Side-chain substitutions in a minibinder against dihydrofolate reductase

The binder covers a surface of dihydrofolate reductase from Eubacteriales that is formed by a helix, the loops around it and a short piece of strand. Hydrophobic side chains lie there among lysines, arginines and exposed backbone groups. None of the binders described here has been made or assayed, and their structures and binding outcomes alike are computed.

Target sequence: MNLIVAVDNNWAIGNKNKLLNSIPEDMKFFRTTTTGKVVIMGRKTLESFPGGMPLKKRLNIVISRQKGYTVKDAIVVPDIESALEEVKKYPTEDVYVIGGESIYRQMLPYCDVAHVTKMNYAYEADTWFPNLDKDPEWEVVARSEERTYFDLEYEFDMYVRKTSYPAMKDYIRAHCMDE

Starting binder, a helical design of 94 residues: MTEKELLKQALYESQNDDADGMTEAMGQFLELLTEEQKEKVREAFRKELGITVELTAEGIAAYIKEQGMTHEQAMDLLYDMASILQYLYNKYFQ

Co-folded model of the target and the binder:
């Protein structure tokens, strides 16, 4: 499975009800990467979308322990184990974990690829993604050239779990971004 | 809707590949701006995108049509516009 995330210099991902930044090429990358695919998110991430509506043109899986919680046009599951069972129906390369912090942290052990947008800035934040540069099980296998959006420098990095790298060779080639 | 909510709506419509929805939400955002703020927008669009466009939903739609843009070209332009508006809002318009 994949994770897709944008982080700052401290691996921060958000601050309360506020996006750290909205970068056009990162938003295009997210749309083109996940369209027609399966996305897994926590309830809070879904509720952060306008009107609390799922992302169109994707299969939305929402994790919530709240009994009776339902969402139109989404599959609601009670926990991580149920989400893992649900996605057995789909190719593992077509499944993307999109947040938030708790879901990223809990699902990271089951993922082999992380698409990480690196923003060269330190934002005020209250949520983080695990620092993969300090994780001996993960390595960067592709980096984009440095890009700019106004004053913000950023890049797209692809991390792969080291034990999965030989089997992922064709996937890495297909998803190595020139962006 | 507030300026913040309209920008959030435009970015959500971009994720749904909805060019008309993006244009409408941005047009409503632009209606809430002062003339001083609109001048900052015109300058940013000229500097960053190299374009001059009427700052209404209709003006943006007309520009896309006059340029003969494909859907993907229109989406790319609208992404760039929405992101510039978000940047200006966060830095100057709050």
């Amino acid at each position: 499975m994949n994770l897709i995330v944008a982080v700052d210099n401290n691996w921060a991902i958000g601050n309360k009800n506020k996006l750290l930044n909205s970068i056009p090429e990162d938003m295009k990358f997210f749309r083109t990467t996940t369209t027609g695919k399966v996305v897994i998110m926590g309830r809070k991430t879904l509720e952060s979308f306008p009107g609390g509506m799922p992302l169109k043109k994707r299969l939305n899986i929402v994790i919530s322990r709240q009994k009776g919680y339902t969402v139109k046009d989404a599959i609601v599951v009670p926990d991580i184990e149920s989400a893992l069972e649900e996605v057995k129906k789909y190719p593992t390369e077509d499944v993307y974990v999109i947040g938030g912090e708790s879901i990223y942290r809990q699902m990271l052990p089951y993922c082999d690829v992380a698409h990480v947008t690196k923003m060269n800035y330190a934002y005020e934040a209250d949520t983080w993604f695990p620092n993969l540069d300090k994780d001996p099980e993960w390595e960067v296998v592709a980096r984009s050239e440095e890009r700019t959006y106004f004053d913000l420098e950023y890049e797209f990095d692809m991390y792969v779990r080291k034990t999965s790298y030989p089997a992922m060779k064709d996937y890495i080639r297909a998803h190595c971004m020139d962006e | 809707m507030t300026e913040k909510e309209l920008l959030k709506q435009a970015l959500y419509e971009s994720q749904n590949d909805d060019a008309d929805g993006m244009t409408e939400a941005m047009g409503q955002f632009l209606e809430l701006l002062t003339e001083e703020q609109k001048e900052k927008v015109r300058e940013a669009f000229r500097k960053e995108l190299g374009i001059t466009v009427e700052l209404t939903a209709e003006g943006i739609a007309a520009y896309i049509k006059e340029q003969g843009m494909t859907h993907e070209q229109a989406m790319d332009l609208l992404y760039d516009m929405a992101s510039i508006l978000q940047y200006l809002y966060n830095k100057y318009f709050q």

In the starting complex, helix 1 of the binder lies against target M27, F30, F49 and P50, while helix 5 runs past target R31, K28, P24, Y149 and F150. Each mutant carries a single substitution and is compared with the parent, meaning the best design at that point.

The S83I substitution alters a serine in binder helix 5 that rests against target P24 and Y149 and hydrogen bonds to Y149 through its own backbone. The model suggests that S83I leaves affinity for the target far lower than before. The mutant cannot be placed reliably on the target, so its contacts are unknown. A bulky, branched isoleucine may simply not fit the space that serine occupies. The starting design remains the parent.

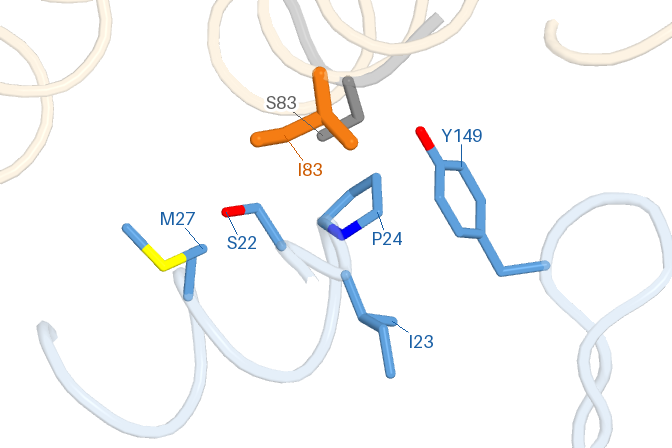
Binder substitution S83I, with the old side chain in gray, the new one in orange and target residues, including P24, M27 and Y149, in blue. These views use one predicted model apiece and draw its polar contacts as dashes; a bond that most other predictions lack is treated as absent in the text.

D80H, about a turn earlier in the same helix, replaces an aspartate that only grazes target P24. The predicted affinity of this mutant, set against the parent, comes out ahead. Histidine settles against P24, and binder Q15 gains a hydrogen bond to the backbone of target R31. A flat imidazole ring is probably a better neighbor for a nonpolar proline than a carboxylate, which prefers water. D80H is carried forward.

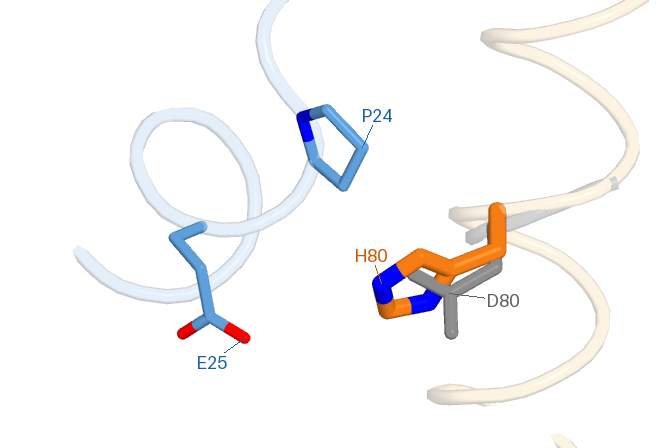
Binder substitution D80H beside target P24 and E25.

E72Q removes the charge from a helix 5 glutamate that forms a salt bridge with target R31. This mutant is flagged in the prediction as probably looser than the parent, and it is set aside. Glutamine finds no lasting contact with the target. Because the two side chains are nearly the same size, the loss most likely reflects the missing negative charge beside the arginine.

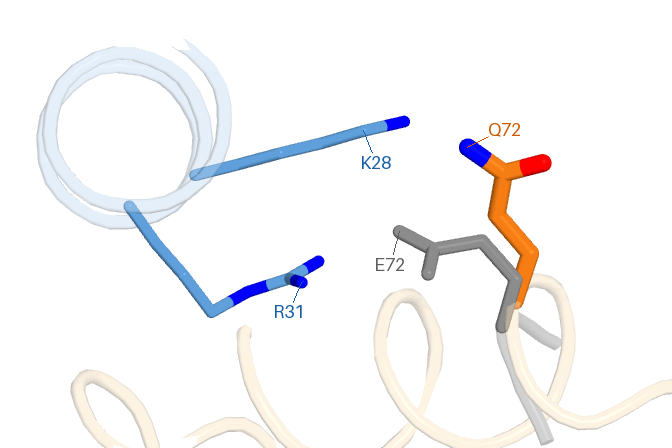
Binder substitution E72Q with target K28 and R31.

Q15A shortens a helix 1 glutamine that lies against target F30 and hydrogen bonds to the backbone of target M27 and R31, while its own backbone bonds to target R58. Built from the parent, the mutant is predicted to be the stronger binder. Alanine keeps the F30 contact and the bond to R58 but gives up the side-chain hydrogen bonds. Those bonds may not have repaid the cost of holding a flexible, polar amide in largely hydrophobic surroundings. Q15A joins D80H in the parent.

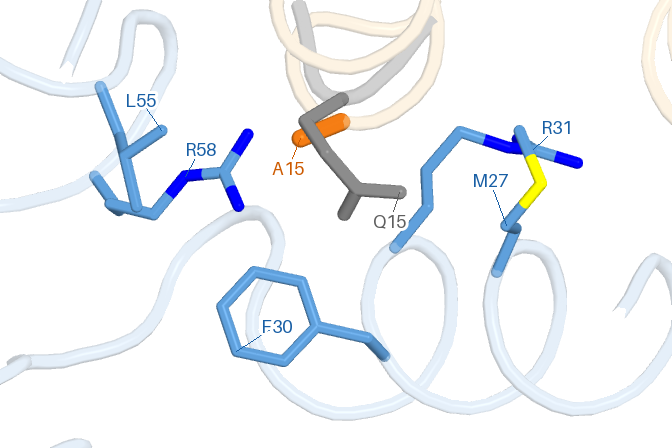
Binder substitution Q15A among target M27, F30, R31, L55 and R58.

Q9N takes one methylene out of a helix 1 glutamine that touches target P50. With this substitution, predicted binding suffers, and the parent keeps Q9. Asparagine still touches P50, so the contacts do not explain the loss.

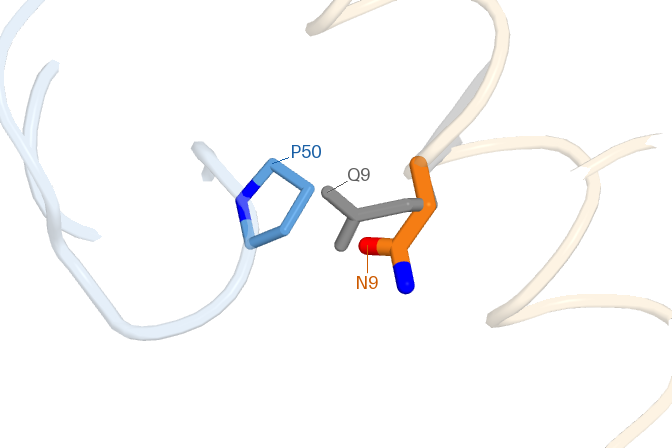
Binder substitution Q9N next to target P50.

Y79E replaces a helix 5 tyrosine that spreads across target P24, M27, K28 and R31 and hydrogen bonds to R31. The model suggests that Y79E leaves affinity far higher than before. Glutamate still lies against M27 and K28 and now forms a salt bridge with R31, and its charge probably suits this basic patch better than a neutral ring does. Contacts also shift elsewhere. Binder K4 and L7 meet target L19, and K4 bonds to the backbone of target N17 and escapes a close approach to the like charge of target K18. Binder K8 loses its bond to the backbone of target S48, and binder D76 its salt bridge with target K28. The gain may therefore owe something to a resettling of helix 1. Y79E is carried forward.

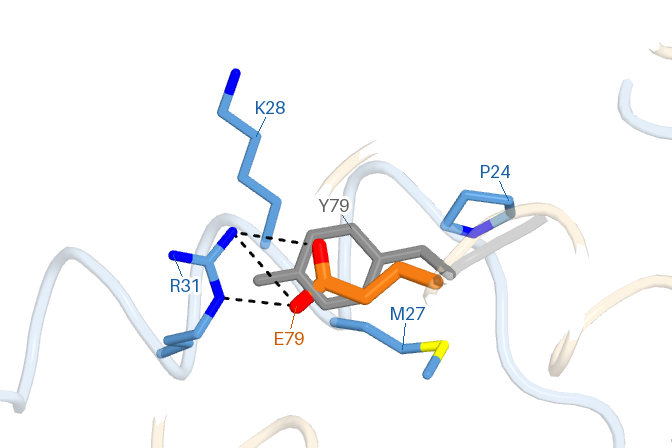
Binder substitution Y79E with target P24, M27, K28 and R31.

E79K reverses the charge of that glutamate, which contacts target M27 and K28 and pairs with target R31. Set against the parent, the computed affinity of this mutant comes out far behind. No dependable model of the complex emerges. Repulsion between the lysine and target K28 and R31 is the likely cause, since the predictions at this position run from negative as best, through neutral, to positive as worst. E79 stays.

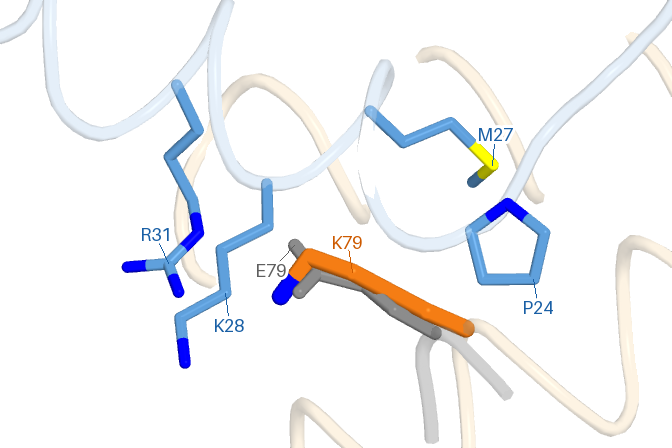
Binder substitution E79K with target P24, M27, K28 and R31.

A15M lengthens the helix 1 alanine that touches target F30 and bonds through its backbone to target R58. In predicted binding, the mutant is probably indistinguishable from the parent. Methionine keeps those contacts and also reaches target F49 and L55. The added packing may be offset by the cost of ordering a long side chain. Taken with Q15A, this suggests that nonpolar character matters more than size here. The parent retains alanine.

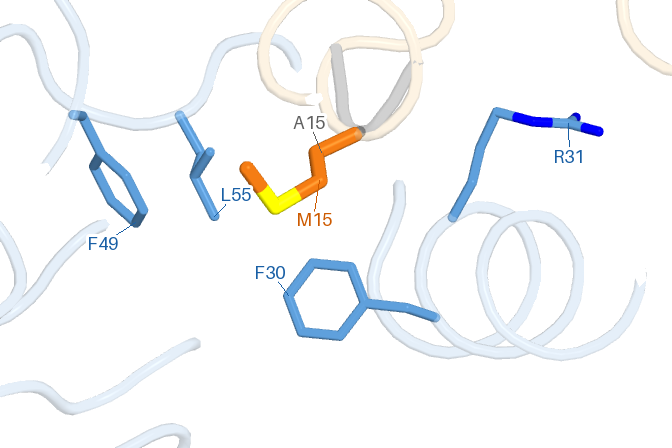
Binder substitution A15M among target F30, R31, F49 and L55.

L7W puts a large aromatic ring in place of a helix 1 leucine that sits against target L19. Of mutant and parent, the mutant is expected to be the weaker binder, and it is dropped. Tryptophan makes no consistent contact with the target. Binder K4 and K8 also lose hold of L19, and K4 gives up its bond to the backbone of target N17 and comes near the positive charge of target K18. The indole is probably too large to let this end of the helix lie against the target loop.

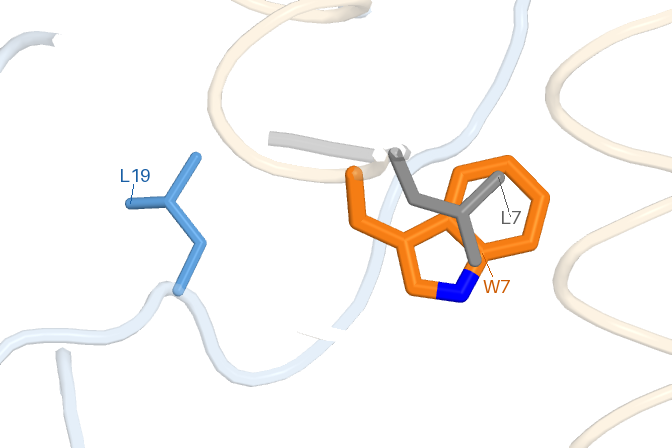
Binder substitution L7W beside target L19.

M75R changes a helix 5 methionine that lies along target R31. Here, modelled binding suffers greatly. The new arginine brings its positive charge close to R31, and repulsion is the probable cause, in keeping with the results at binder positions 72 and 79. Helix 1 is affected too. Binder K4 and L7 leave target L19, and K4 loses its bond to target N17 and nears the charge of target K18. New contacts from binder K8 to target S48 and from binder L11 to target S22 apparently do not compensate. M75 is retained.

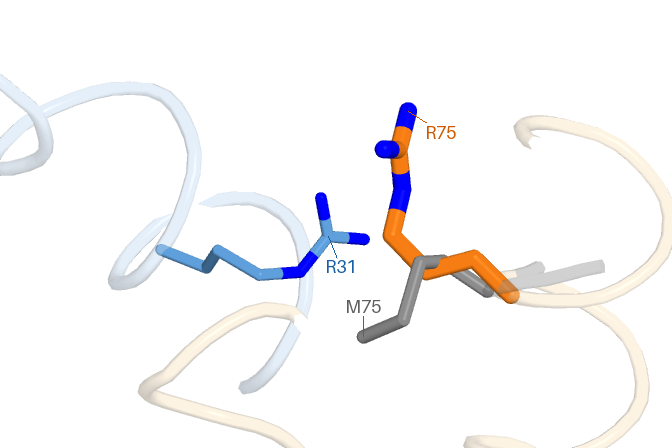
Binder substitution M75R beside target R31.

K4R exchanges one basic residue for another near the start of helix 1, where lysine bonds to the backbone of target N17 and rests on target K18 and L19. The model suggests that K4R leaves affinity about where it was. Arginine keeps the N17 and K18 contacts and adds a bond to the backbone of target K16, but no longer touches L19. The gain and the loss plausibly cancel, and the parent is unchanged.

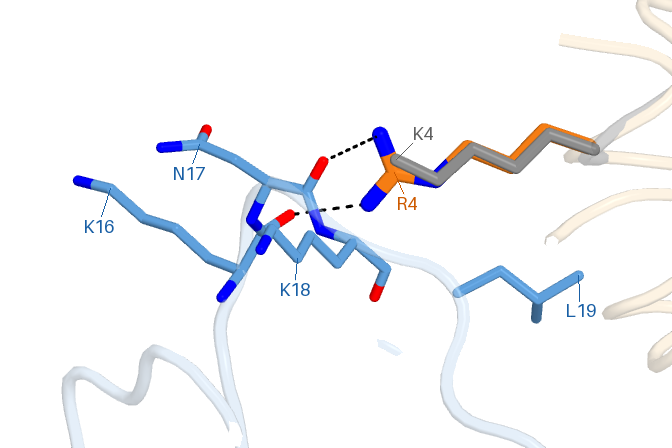
Binder substitution K4R along target K16, N17, K18 and L19.

Q86V replaces a helix 5 glutamine that hydrogen bonds to both the backbone and the side chain of target S22. The mutant's predicted affinity comes out roughly even with the parent's. Valine cannot make those bonds and instead meets target L19, while binder L11 gains a contact with target S22. Nonpolar packing seems to make up for the lost polar contacts. The substitution is not adopted.

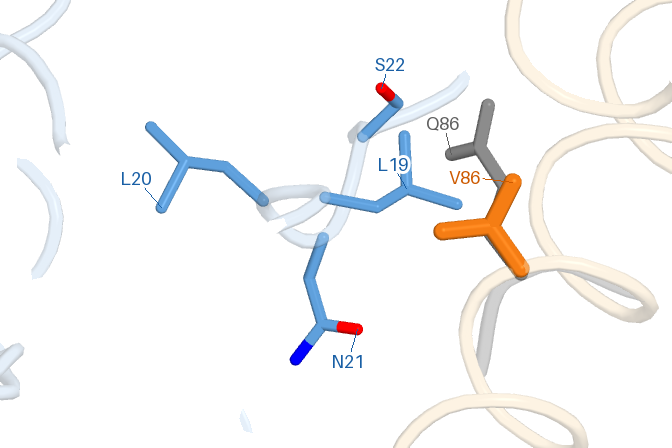
Binder substitution Q86V near target L19, L20, N21 and S22.

V41T introduces a hydroxyl in binder helix 3, at a valine with no regular contact with the target. The calculation marks this mutant as probably no tighter or looser than the parent. Threonine does not engage the target either, and a similarly shaped side chain away from the interface presumably disturbs little. V41 stays.

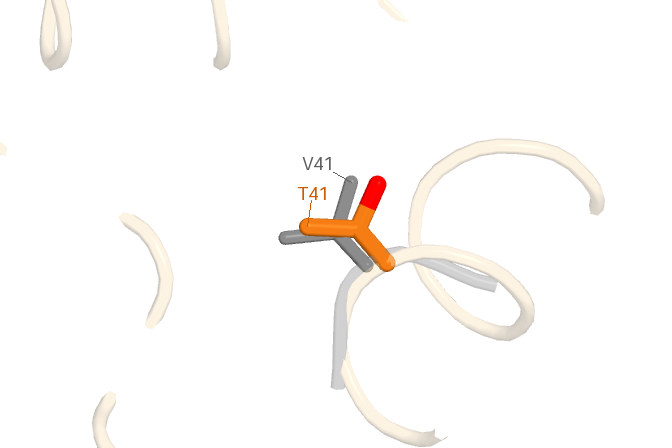
Binder substitution V41T, with no target residue near enough to be shown.

D76N neutralizes a helix 5 aspartate that, in the present parent, only brushes target K28. The resulting mutant is predicted to be neither a stronger nor a weaker binder. Asparagine lies against K28, while binder S83 loses a hydrogen bond to target Y149. The contrast with E72Q suggests that an acidic residue matters most when it is actually paired, and D76 has had no salt bridge since Y79E. The parent keeps D76.

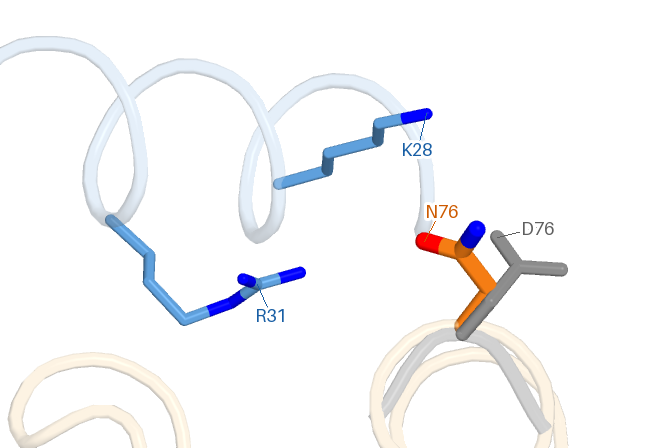
Binder substitution D76N with target K28 and R31.

Q86M places an unbranched nonpolar side chain at the helix 5 glutamine that bonds to the backbone and hydroxyl of target S22. With Q86M, computed binding is essentially unaffected. Methionine leans on S22 without hydrogen bonding to it. As with valine, packing appears to serve about as well as the amide's bonds, and Q86 remains in the parent.

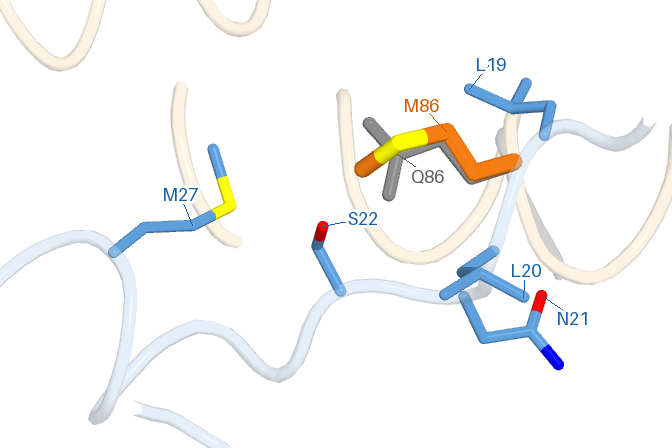
Binder substitution Q86M near target L19, N21, S22 and M27.

D18I changes an aspartate in the binder loop after helix 1, which has no persistent contact with the target. The model suggests that D18I leaves affinity much lower than before, and it is rejected. Isoleucine touches target K56, binder K8 bonds to the backbone of target S48, and binder D76 meets target K28. However, binder K4 and L7 come away from target L19, and K4 loses its bond to target N17 and approaches the charge of target K18. The local contacts do not account for so large a loss. Aspartate often stabilizes turns and helix ends, so it may shape this loop and help to position helix 1.

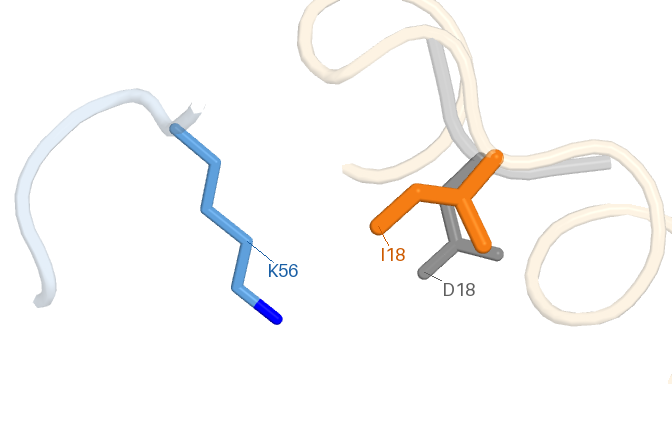
Binder substitution D18I beside target K56.

The best design overall combines Q15A, Y79E and D80H. It is predicted to bind far better than the starting design, and its interface is modelled with confidence.

Final sequence: MTEKELLKQALYESANDDADGMTEAMGQFLELLTEEQKEKVREAFRKELGITVELTAEGIAAYIKEQGMTHEQAMDLLEHMASILQYLYNKYFQ

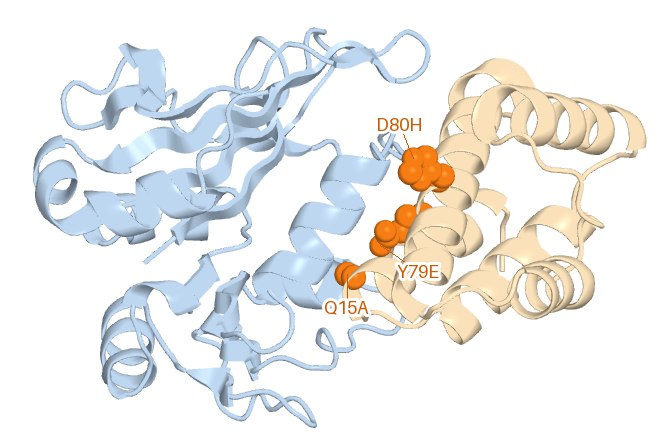
The whole final complex, with the target in pale blue, the binder in pale orange and the side chains changed by Q15A, Y79E and D80H as orange spheres.

Against this target, the predictions favor a binder that presents negative charge to target K28 and R31. Binder E72 and E79 supply it from helix 5, and D17 pairs with target R31 and K57 from the loop. Beside them, an uncharged methionine at binder position 75 is much preferred to arginine. Farther along helix 5, target P24 is best served by a histidine ring at position 80 and a small serine at position 83. Binder E48, I84, Y87 and K91 cover target Y149, F150 and D151, although no mutant tests their contribution.

On helix 1, the predictions favor a nonpolar residue at position 15, either alanine or methionine, against target F30, along with leucine at position 7 against target L19 and glutamine over asparagine at position 9. Binder L11, Y12 and N16, also unvaried, extend the interface from target M27 to the loop bearing target F49 and K56. Binder positions 4, 41, 76 and 86 tolerate the substitutions tried. The predictions argue against positive charge at positions 75 and 79, loss of the charge at 72, bulkier side chains at 7 and 83, and a branched hydrophobic residue in place of the loop aspartate at 18.